# Substitutions in a Nanobody Against an MpsC Domain Protein

The target is the Na+-translocating membrane potential-generating system MpsC domain-containing protein from Tissierellia, and the binder is a nanobody; residues are numbered sequentially along each chain shown.

Target sequence: MGNSVVGVERRVKKRIEDSFKAFMSKHFSRGPGLVKVYAIENCITIYCKNILTPLEKKLFIEDKEGELLIKSFREKLILNNEVEFLNMVNDSIDTTISSYYIDFNIKDDSLACVFILN

Starting nanobody sequence: QVQLQESGGGLVQAGGSLRLSCAASGRTDSLVAMGWFRQAPGKEREFVTAIGLDIDYTNYADSVKGRFTISRDNAKNTAYLQMNSLKPEDTAVYYCAGFGIDYSNPPSEKIYWGQGTQVTVSS

The predicted pose of the binder on its target:
């Protein structure tokens, strides 16, 4: 059986949490207010709340097009830093990432990432 | 980085019109939106309008809806603000803003500001 994240240790979850907070602070000028890391079998999920900067809150509130603008901006930043983004998880696990997904719920001031491991 | 060059301000009578322009130069591929803020004497800078460069997005402050129209010409890297039915309350310095990515290490979000242009609406 290959190395699985089933039963990911508390220490590994904490390392991922800290790395994600650091990434967000570095690239978005503030860290998230809440980060939760879940690991079940070959799946690591990261859920964050309170992600929007004060500027984003002021400029682009309350409509669908504004949500899309903020999403596209954040996705562009993550893609431009994709290696560092993936290493938040890769540096803490004994296997490799097969695929990942990220989406933003701007009205909820949140994001979710799912990493699928080999 | 990105530089913003504003033009089109001036003095106009109430009810009149002005058109502002903001030309972006430099690393303009880093921008996702352009817009305007304004600042009247003794007041905080406030949002006026923004337009998306790659998506179909426009947003207006309630105080200017129906009177102001933002548009863009991506070939010229320029945004335009048509201001109609101007009121003395619209008197302010208007600042062009560019919203994008600073590709320095590390890449991060950035707002680029123009120098500001005065709009004065007399009664």
């Amino acid at each position: 059986m290959g190395n699985s994240v089933v039963g990911v240790e508390r220490r590994v979850k904490k390392r991922i949490e800290d790395s994600f907070k650091a990434f967000m602070s570095k690239h978005f000028s503030r860290g998230p207010g809440l980060v939760k890391v879940y690991a079940i079998e070959n799946c690591i999920t990261i859920y964050c709340k309170n992600i929007l900067t004060p500027l984003e809150k002021k400029l682009f509130i309350e409509d669908k097009e504004g949500e899309l603008l903020i999403k596209s901006f954040r996705e562009k930043l993550i893609l431009n830093n994709e290696v560092e983004f993936l290493n938040m998880v890769n540096d803490s696990i004994d296997t490799t990432i097969s695929s990942y997904y990220i989406d933003f719920n701007i009205k909820d001031d949140s994001l979710a990432c799912v990493f699928i491991l080999n | 980085q990105v530089q913003l060059q504003e033009s089109g301000g001036g003095l106009v009578q109430a009810g009149g019109s002005l058109r502002l322009s903001c030309a972006a130069s430099g690393r303009t591929d880093s921008l996702v939106a352009m817009g305007w803020f304004r600042q009247a004497p003794g007041k905080e800078r406030e949002f006026v309008t923004a337009i998306g460069l790659d998506i179909d997005y426009t947003n207006y402050a309630d105080s200017v809806k129906g009177r102001f129209t933002i548009s863009r010409d991506n070939a010229k890297n320029t945004a335009y603000l048509q201001m109609n039915s101007l009121k003395p309350e619209d008197t302010a310095v208007y600042y062009c803003a560019g919203f994008g990515i600073d590709y320095s290490n590390p890449p991060s979000e950035k707002i680029y500001w123009g120098q500001g242009t005065q709009v004065t609406v007399s009664s």

Every structure and outcome described here was computed with a structure prediction model, not measured, and real binding may differ.

## 1. E109P and I111T

The first mutant changed two CDR3 residues of the starting nanobody. E109 hydrogen-bonded to T53 of the target, packed against F73 and lay close to the like-charged E56. I111 rested on L55. The mutant carried proline at 109 and threonine at 111.

Predicted affinity fell, so the starting nanobody remained the working design. Neither new residue was placed with confidence. Proline stiffens a backbone, which may not have suited this loop, but the paired substitutions could not be separated.

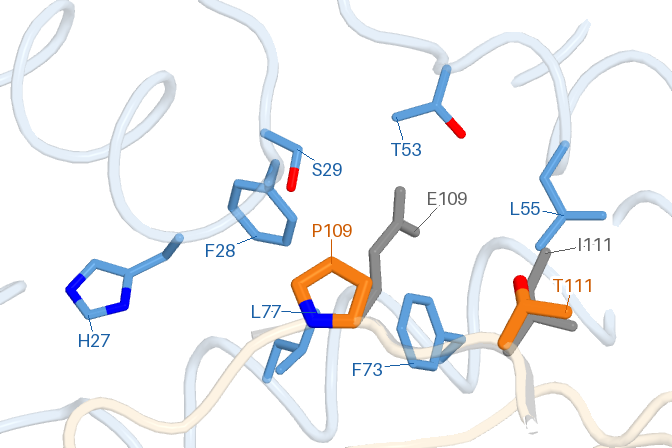
Close-up of E109P and I111T, with the old side chains gray, the new ones orange, and target residues H27, F28, S29, T53, L55, F73 and L77 blue. These views use one predicted model apiece and draw its polar contacts as dashes; the discussion ignores those that don't recur across predictions.

## 2. F99L and I111T

This mutant combined I111T with a substitution at F99, a CDR3 residue whose aromatic ring packed on the target's L59. Leucine took its place.

The predicted effect was positive, and the double mutant became the working design. L99 now packed on L55 and F73, while T111 kept its contact with L55. Nearby, the binder's F37 gained L55, F47 gained K58 and E109 gained F28. In exchange, D29 lost its backbone hydrogen bond to K76, I55 its contact with L68, and Y103 its packing on N80. Leucine, smaller than phenylalanine but still greasy, probably sat more easily among the target's hydrophobic side chains. The share owed to each substitution is unknown.

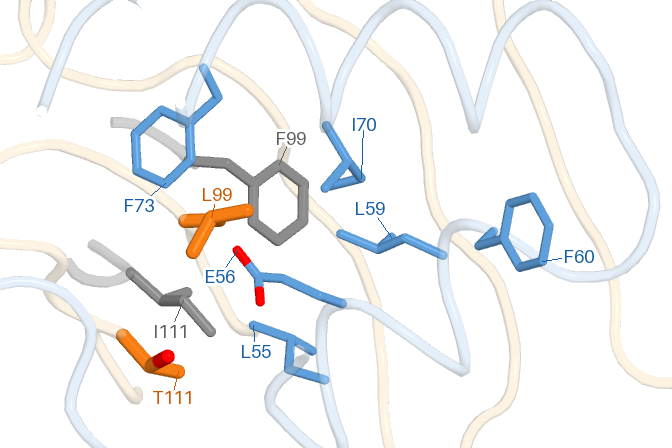
Close-up of F99L and I111T with target residues L55, E56, L59, F60, I70 and F73.

## 3. N59W and S108W

Here two polar residues were replaced by tryptophan. The side chain of N59, in CDR2, hydrogen-bonded to the backbone of K58 and packed on I61. S108, in CDR3, packed on H27.

The mutant was strongly disfavored by the calculation, and the working design stood. Neither tryptophan had a confident position. Tryptophan is far bulkier than asparagine or serine, so crowding at one site or both is a reasonable inference.

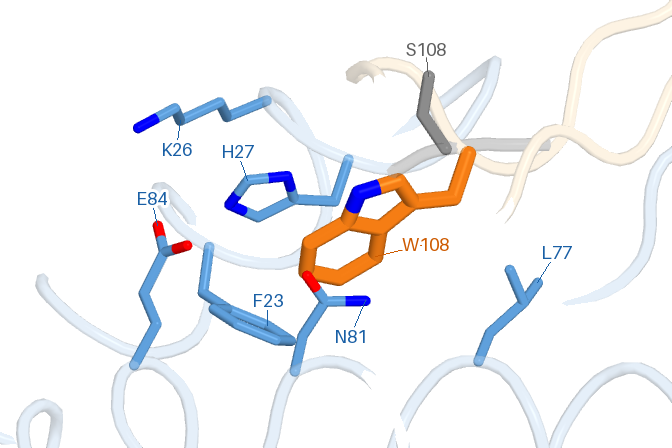
Close-up of S108W with target residues F23, K26, H27, L77, N81 and E84.

## 4. G52L and Y57F

Both substitutions fell in CDR2. G52 made only slight contact with L69. Y57 did more: its side chain hydrogen-bonded to the backbone of L59 and packed on L59, D63, E65, G66 and L69. Leucine replaced the glycine, and phenylalanine the tyrosine.

By the model, this mutant was less likely to bind, and it was set aside. The whole pose shifted. L52 packed on L59, F60 and L69, but F57 kept only L59 and D63. I55 lost L69, and L99 exchanged L55 and F73 for E56 and F60, while N59 gained a hydrogen bond to E62. Phenylalanine has no hydroxyl with which to replace tyrosine's hydrogen bond, a likely part of the cost, though G52L may also have contributed.

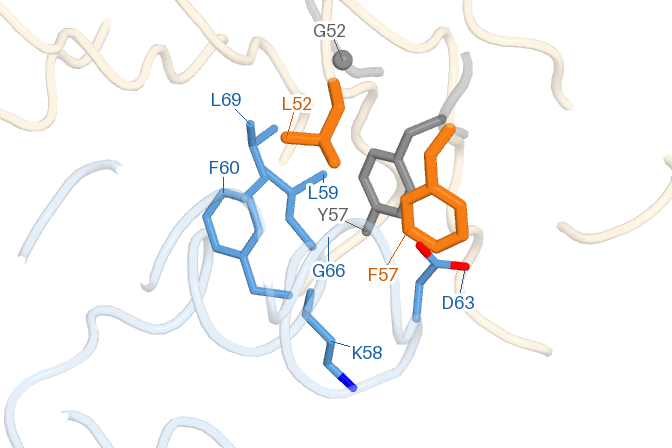
Close-up of Y57F and G52L, the old binder laid onto the new pose, with target residues K58, L59, F60, D63, G66 and L69.

## 5. Y103E and E109I

Two more CDR3 positions changed together. Y103 lay only lightly against K76 and N80. E109 was busier: its backbone hydrogen-bonded to the backbone of H27 and to S29, and its side chain formed a salt bridge with R74, packed on F28 and F73, and still sat near the like-charged E56. The mutant had glutamate at 103 and isoleucine at 109.

Predicted binding was much weaker, and the working design was unchanged. Neither new residue was confidently placed. Charge alone offers no clear explanation, since a glutamate near K76 might seem compatible, and the pair leaves the cause unresolved.

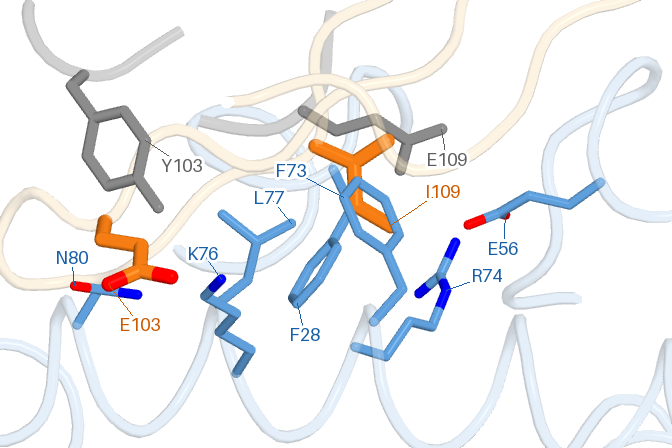
Close-up of E109I and Y103E, the mutant laid onto the earlier design's pose, with target residues F28, E56, F73, R74, K76, L77 and N80.

## 6. P107L

P107, in CDR3, made backbone hydrogen bonds to H27 and N81 and packed on N80 and N81. This single substitution put leucine there.

Predicted affinity dropped, and proline was retained. L107 kept the backbone hydrogen bond to H27 and the packing on N80 but lost both contacts with N81. That loss is the probable reason, as leucine's greasy side chain found no new partner to make up for it.

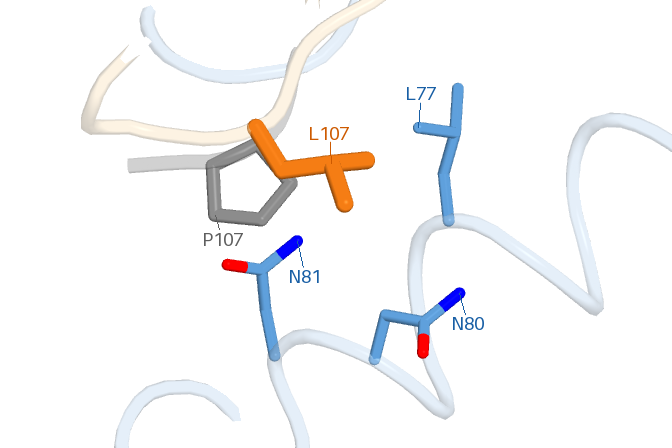
Close-up of P107L with target residues L77, N80 and N81.

## 7. Y57F

This mutant tested Y57F without G52L. As before, the tyrosine's side chain hydrogen-bonded to the backbone of L59 and packed on L59, D63, E65, G66 and L69.

The substitution was heavily disfavored by the calculation, so Y57 stayed. F57 had no confident position. Since phenylalanine differs from tyrosine only by the missing hydroxyl, the lost hydrogen bond is the natural suspect. The result also shows that Y57F was predicted to be costly without any help from G52L.

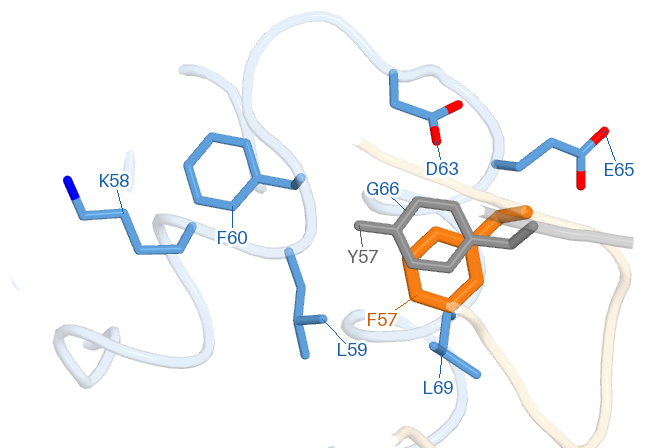
Close-up of Y57F with target residues K58, L59, F60, D63, E65, G66 and L69.

## 8. E109M

Position 109 was changed again, this time alone and to methionine. The glutamate there combined backbone hydrogen bonds to H27 and S29 with a salt bridge to R74, packing on F28 and F73, and an unfavorable closeness to E56.

Predicted binding was stronger, and E109M joined the working design. M109 preserved both backbone hydrogen bonds and the packing on F28 and F73, and it added packing on E56. The salt bridge was gone, but so was the like charge facing E56. An uncharged, greasy side chain probably suited the neighboring phenylalanines better.

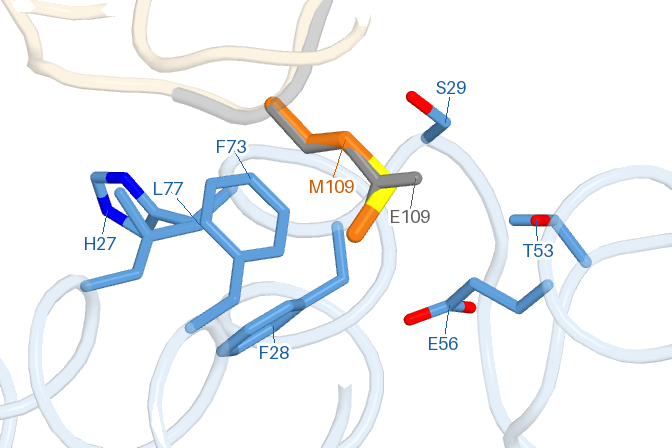
Close-up of E109M with target residues H27, F28, S29, T53, E56, F73 and L77.

## 9. A33I and L99Y

A33, in CDR1, just grazed L69, and L99, in CDR3, packed on F73. Isoleucine and tyrosine respectively replaced them.

The predicted effect was strongly negative, and the mutant was dropped. Yet its contacts had multiplied: I33 packed on L69, V32 also gained L69, and Y99 packed on L55, E56 and F73 while hydrogen-bonding to E56. The contacts therefore do not explain the result. Both new side chains are larger, so crowding is possible.

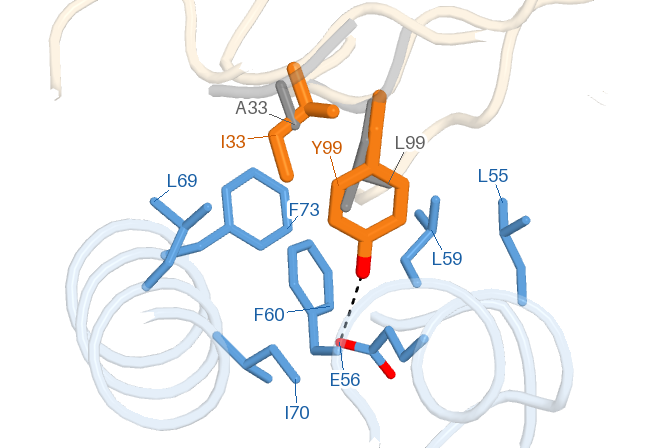
Close-up of L99Y and A33I with target residues L55, E56, L59, F60, L69, I70 and F73.

## 10. P107N

Asparagine was the next residue tried at 107, where proline held backbone hydrogen bonds to H27 and N81 and packed on N80 and N81.

The model rated this mutant less likely to bind, and P107 remained. N107 kept the backbone hydrogen bond to N81 and the packing on N80, but lost the hydrogen bond to H27 and the packing on N81. As with leucine, one of the two backbone hydrogen bonds had disappeared, which may account for the decline.

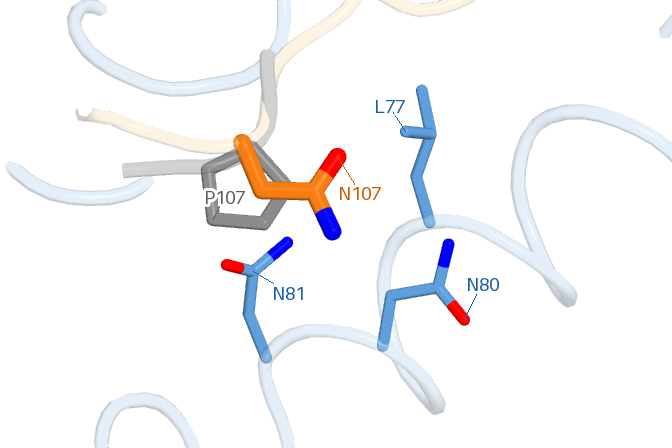
Close-up of P107N with target residues L77, N80 and N81.

## 11. G100A and S108G

These were small changes in CDR3. G100 came only marginally near F73, and S108 packed on H27. Alanine replaced the first and glycine the second.

Predicted affinity fell sharply, leaving the working design in place. Neither residue was positioned with confidence. G100A added bulk near F73, while S108G removed the side chain facing H27; either could have hurt, and the pair does not say which.

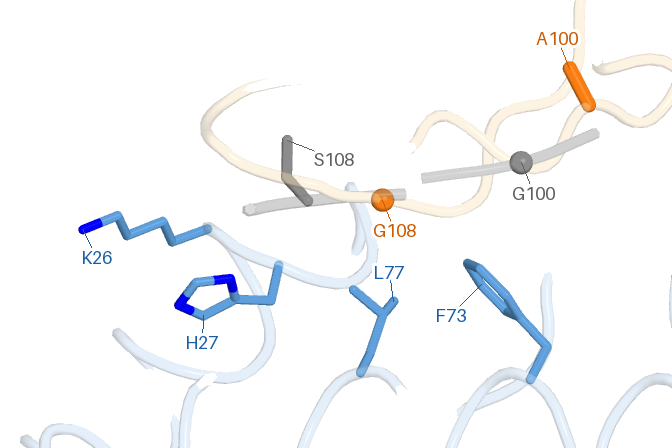
Close-up of S108G and G100A with target residues K26, H27, F73 and L77.

## 12. D56Y and L99V

D56, in CDR2, had little contact with E65, while L99 packed on F73. The mutant carried tyrosine at 56 and valine at 99.

It was disfavored by the calculation and not carried forward. Y56 still made little of E65, and V99 packed on F60 as well as F73. Nothing in these contacts explains the decline. Valine is smaller than leucine and may have filled the site less well, but D56Y could equally be responsible.

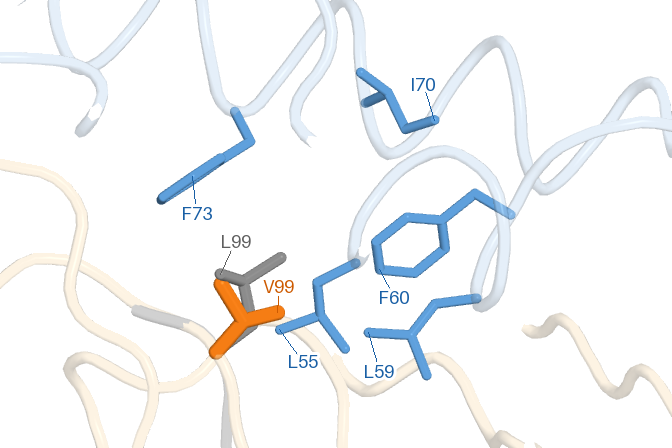
Close-up of L99V with target residues L55, L59, F60, I70 and F73.

## 13. I101L

I101, in CDR3, packed on F73, K76 and L77. Leucine, equally greasy and of the same size, replaced it alone.

Predicted binding became much weaker, and isoleucine was kept. L101 held F73 and L77 but lost K76, while F37 gained a contact with L59. Because the two side chains differ only in branching, the model's preference probably reflects shape rather than greasiness.

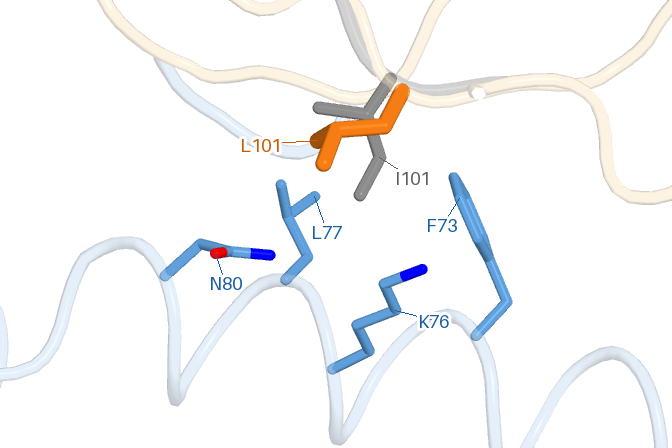
Close-up of I101L with target residues F73, K76, L77 and N80.

## 14. S108N and T111V

In this mutant, asparagine replaced S108, which packed on H27, and valine replaced T111, which packed on L55.

The calculation came out heavily against it, and the working design did not change. Neither new residue had a confident position. Asparagine's greater size may have been a problem beside H27. Valine might be expected to suit L55, but the pairing hides its effect.

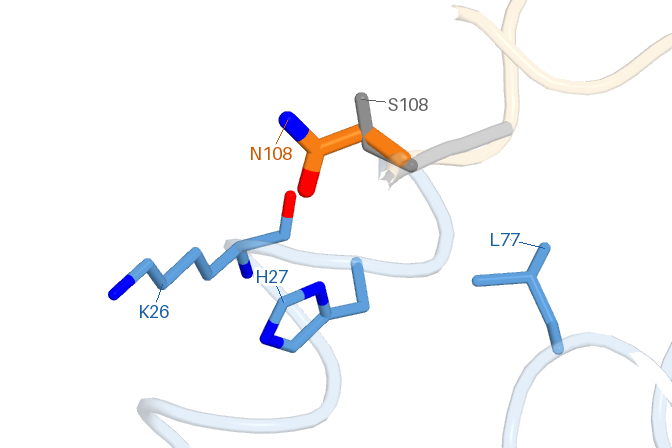
Close-up of S108N with target residues K26, H27 and L77.

## 15. I55M and P106G

I55, in CDR2, packed on L69, and P106, in CDR3, packed on K26 and H27. Methionine replaced the isoleucine, and glycine the proline.

Predicted affinity rose, and both substitutions entered the working design. M55 packed on L68 as well as L69, whereas G106 was left with only faint contact with H27 and N81. Elsewhere, the side chain of S108 gained a hydrogen bond to the backbone of K26, and M109 gained packing on R74. Methionine's longer, flexible side chain probably helped it reach both leucines, but the benefit cannot be divided between the two changes.

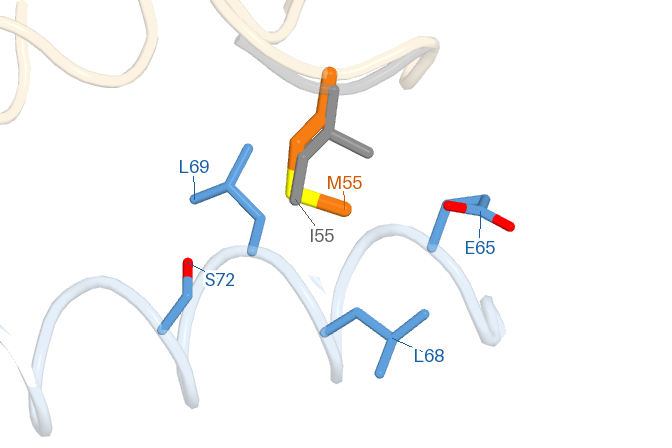
Close-up of I55M with target residues E65, L68, L69 and S72.

## 16. Y57G and G106R

Y57 still hydrogen-bonded through its side chain to the backbone of L59 and packed on D63, E65, G66 and L69. G106 lay loosely near H27 and N81. Glycine and arginine took their places.

The mutant was far less likely to bind, by the model, and was discarded. Neither residue was confidently placed. Y57G removed both the ring and the hydroxyl, in keeping with the earlier harm predicted for Y57F, although the bulk and positive charge of R106 may have added to the damage.

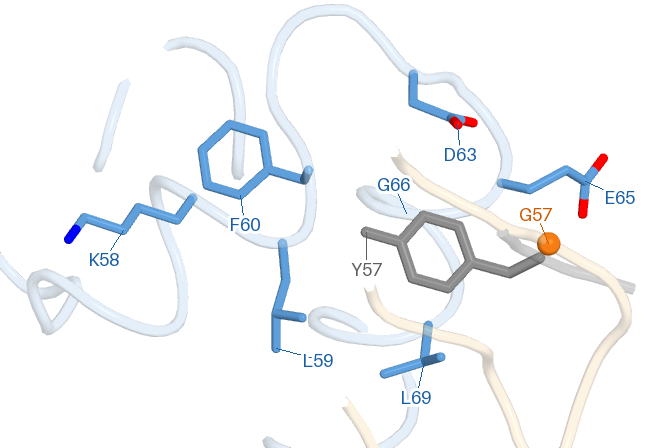
Close-up of Y57G, the mutant laid onto the earlier design's pose, with target residues K58, L59, F60, D63, E65, G66 and L69.

## 17. S108A

The side chain of S108 hydrogen-bonded to the backbone of K26 and to H27, and it also packed on H27. Alanine replaced it alone.

Predicted affinity was essentially unchanged, and the working design kept its serine. A108 retained the packing on H27 without either hydrogen bond. By inference, those hydrogen bonds added little in the model.

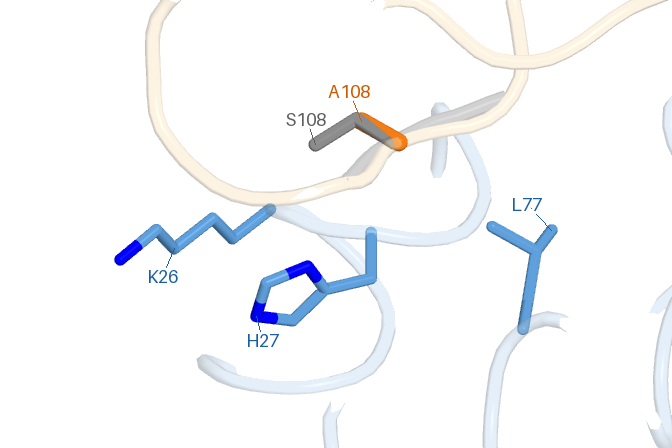
Close-up of S108A with target residues K26, H27 and L77.

## The final design

The overall best was the mutant formed at I55M and P106G. It differed from the starting nanobody by five substitutions, I55M, F99L, P106G, E109M and I111T, and its predicted affinity was far higher.

Final nanobody sequence: QVQLQESGGGLVQAGGSLRLSCAASGRTDSLVAMGWFRQAPGKEREFVTAIGLDMDYTNYADSVKGRFTISRDNAKNTAYLQMNSLKPEDTAVYYCAGLGIDYSNGPSMKTYWGQGTQVTVSS

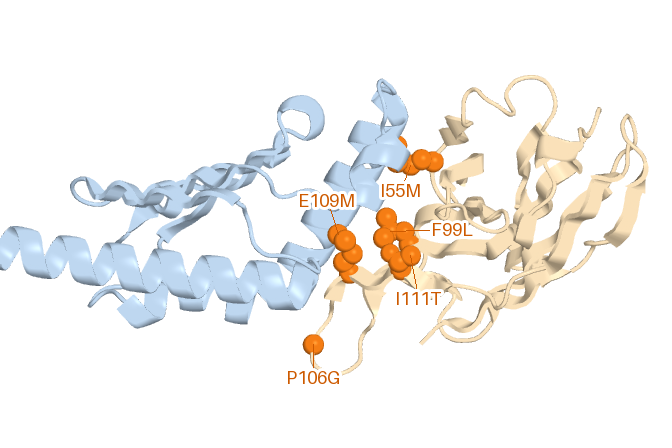
The whole final complex, with the target pale blue, the binder pale orange, and the side chains that differ from the start shown as orange spheres.

## What this target wants from a binder

The predictions favor a greasy CDR3 surface against the target's L55, F73 and L77. Position 101 needs isoleucine; even leucine was costly. Position 109 favors methionine, which packs among F28, E56 and F73 while its backbone bonds to H27 and S29. Leucine is the best residue seen at 99, though tyrosine and valine were tested only alongside other changes.

In CDR2, tyrosine at 57 is the clearest requirement: it needs both its ring and its hydroxyl, and phenylalanine alone was predicted to be very costly. Methionine at 55 suits L68 and L69, with the caution that it arrived together with P106G.

Proline at 107 should stay, since leucine and asparagine each lost a backbone hydrogen bond and predicted affinity. Position 108 wants a small side chain. Serine and alanine were nearly equivalent, while glycine, asparagine and tryptophan appeared only in disfavored pairs. Threonine at 111 is compatible with the best design, but its own contribution was never isolated.

The predictions advise against placing a negative charge beside E56, adding bulk near H27, or trusting a longer list of contacts by itself: the A33I and L99Y mutant gained contacts and was still strongly disfavored.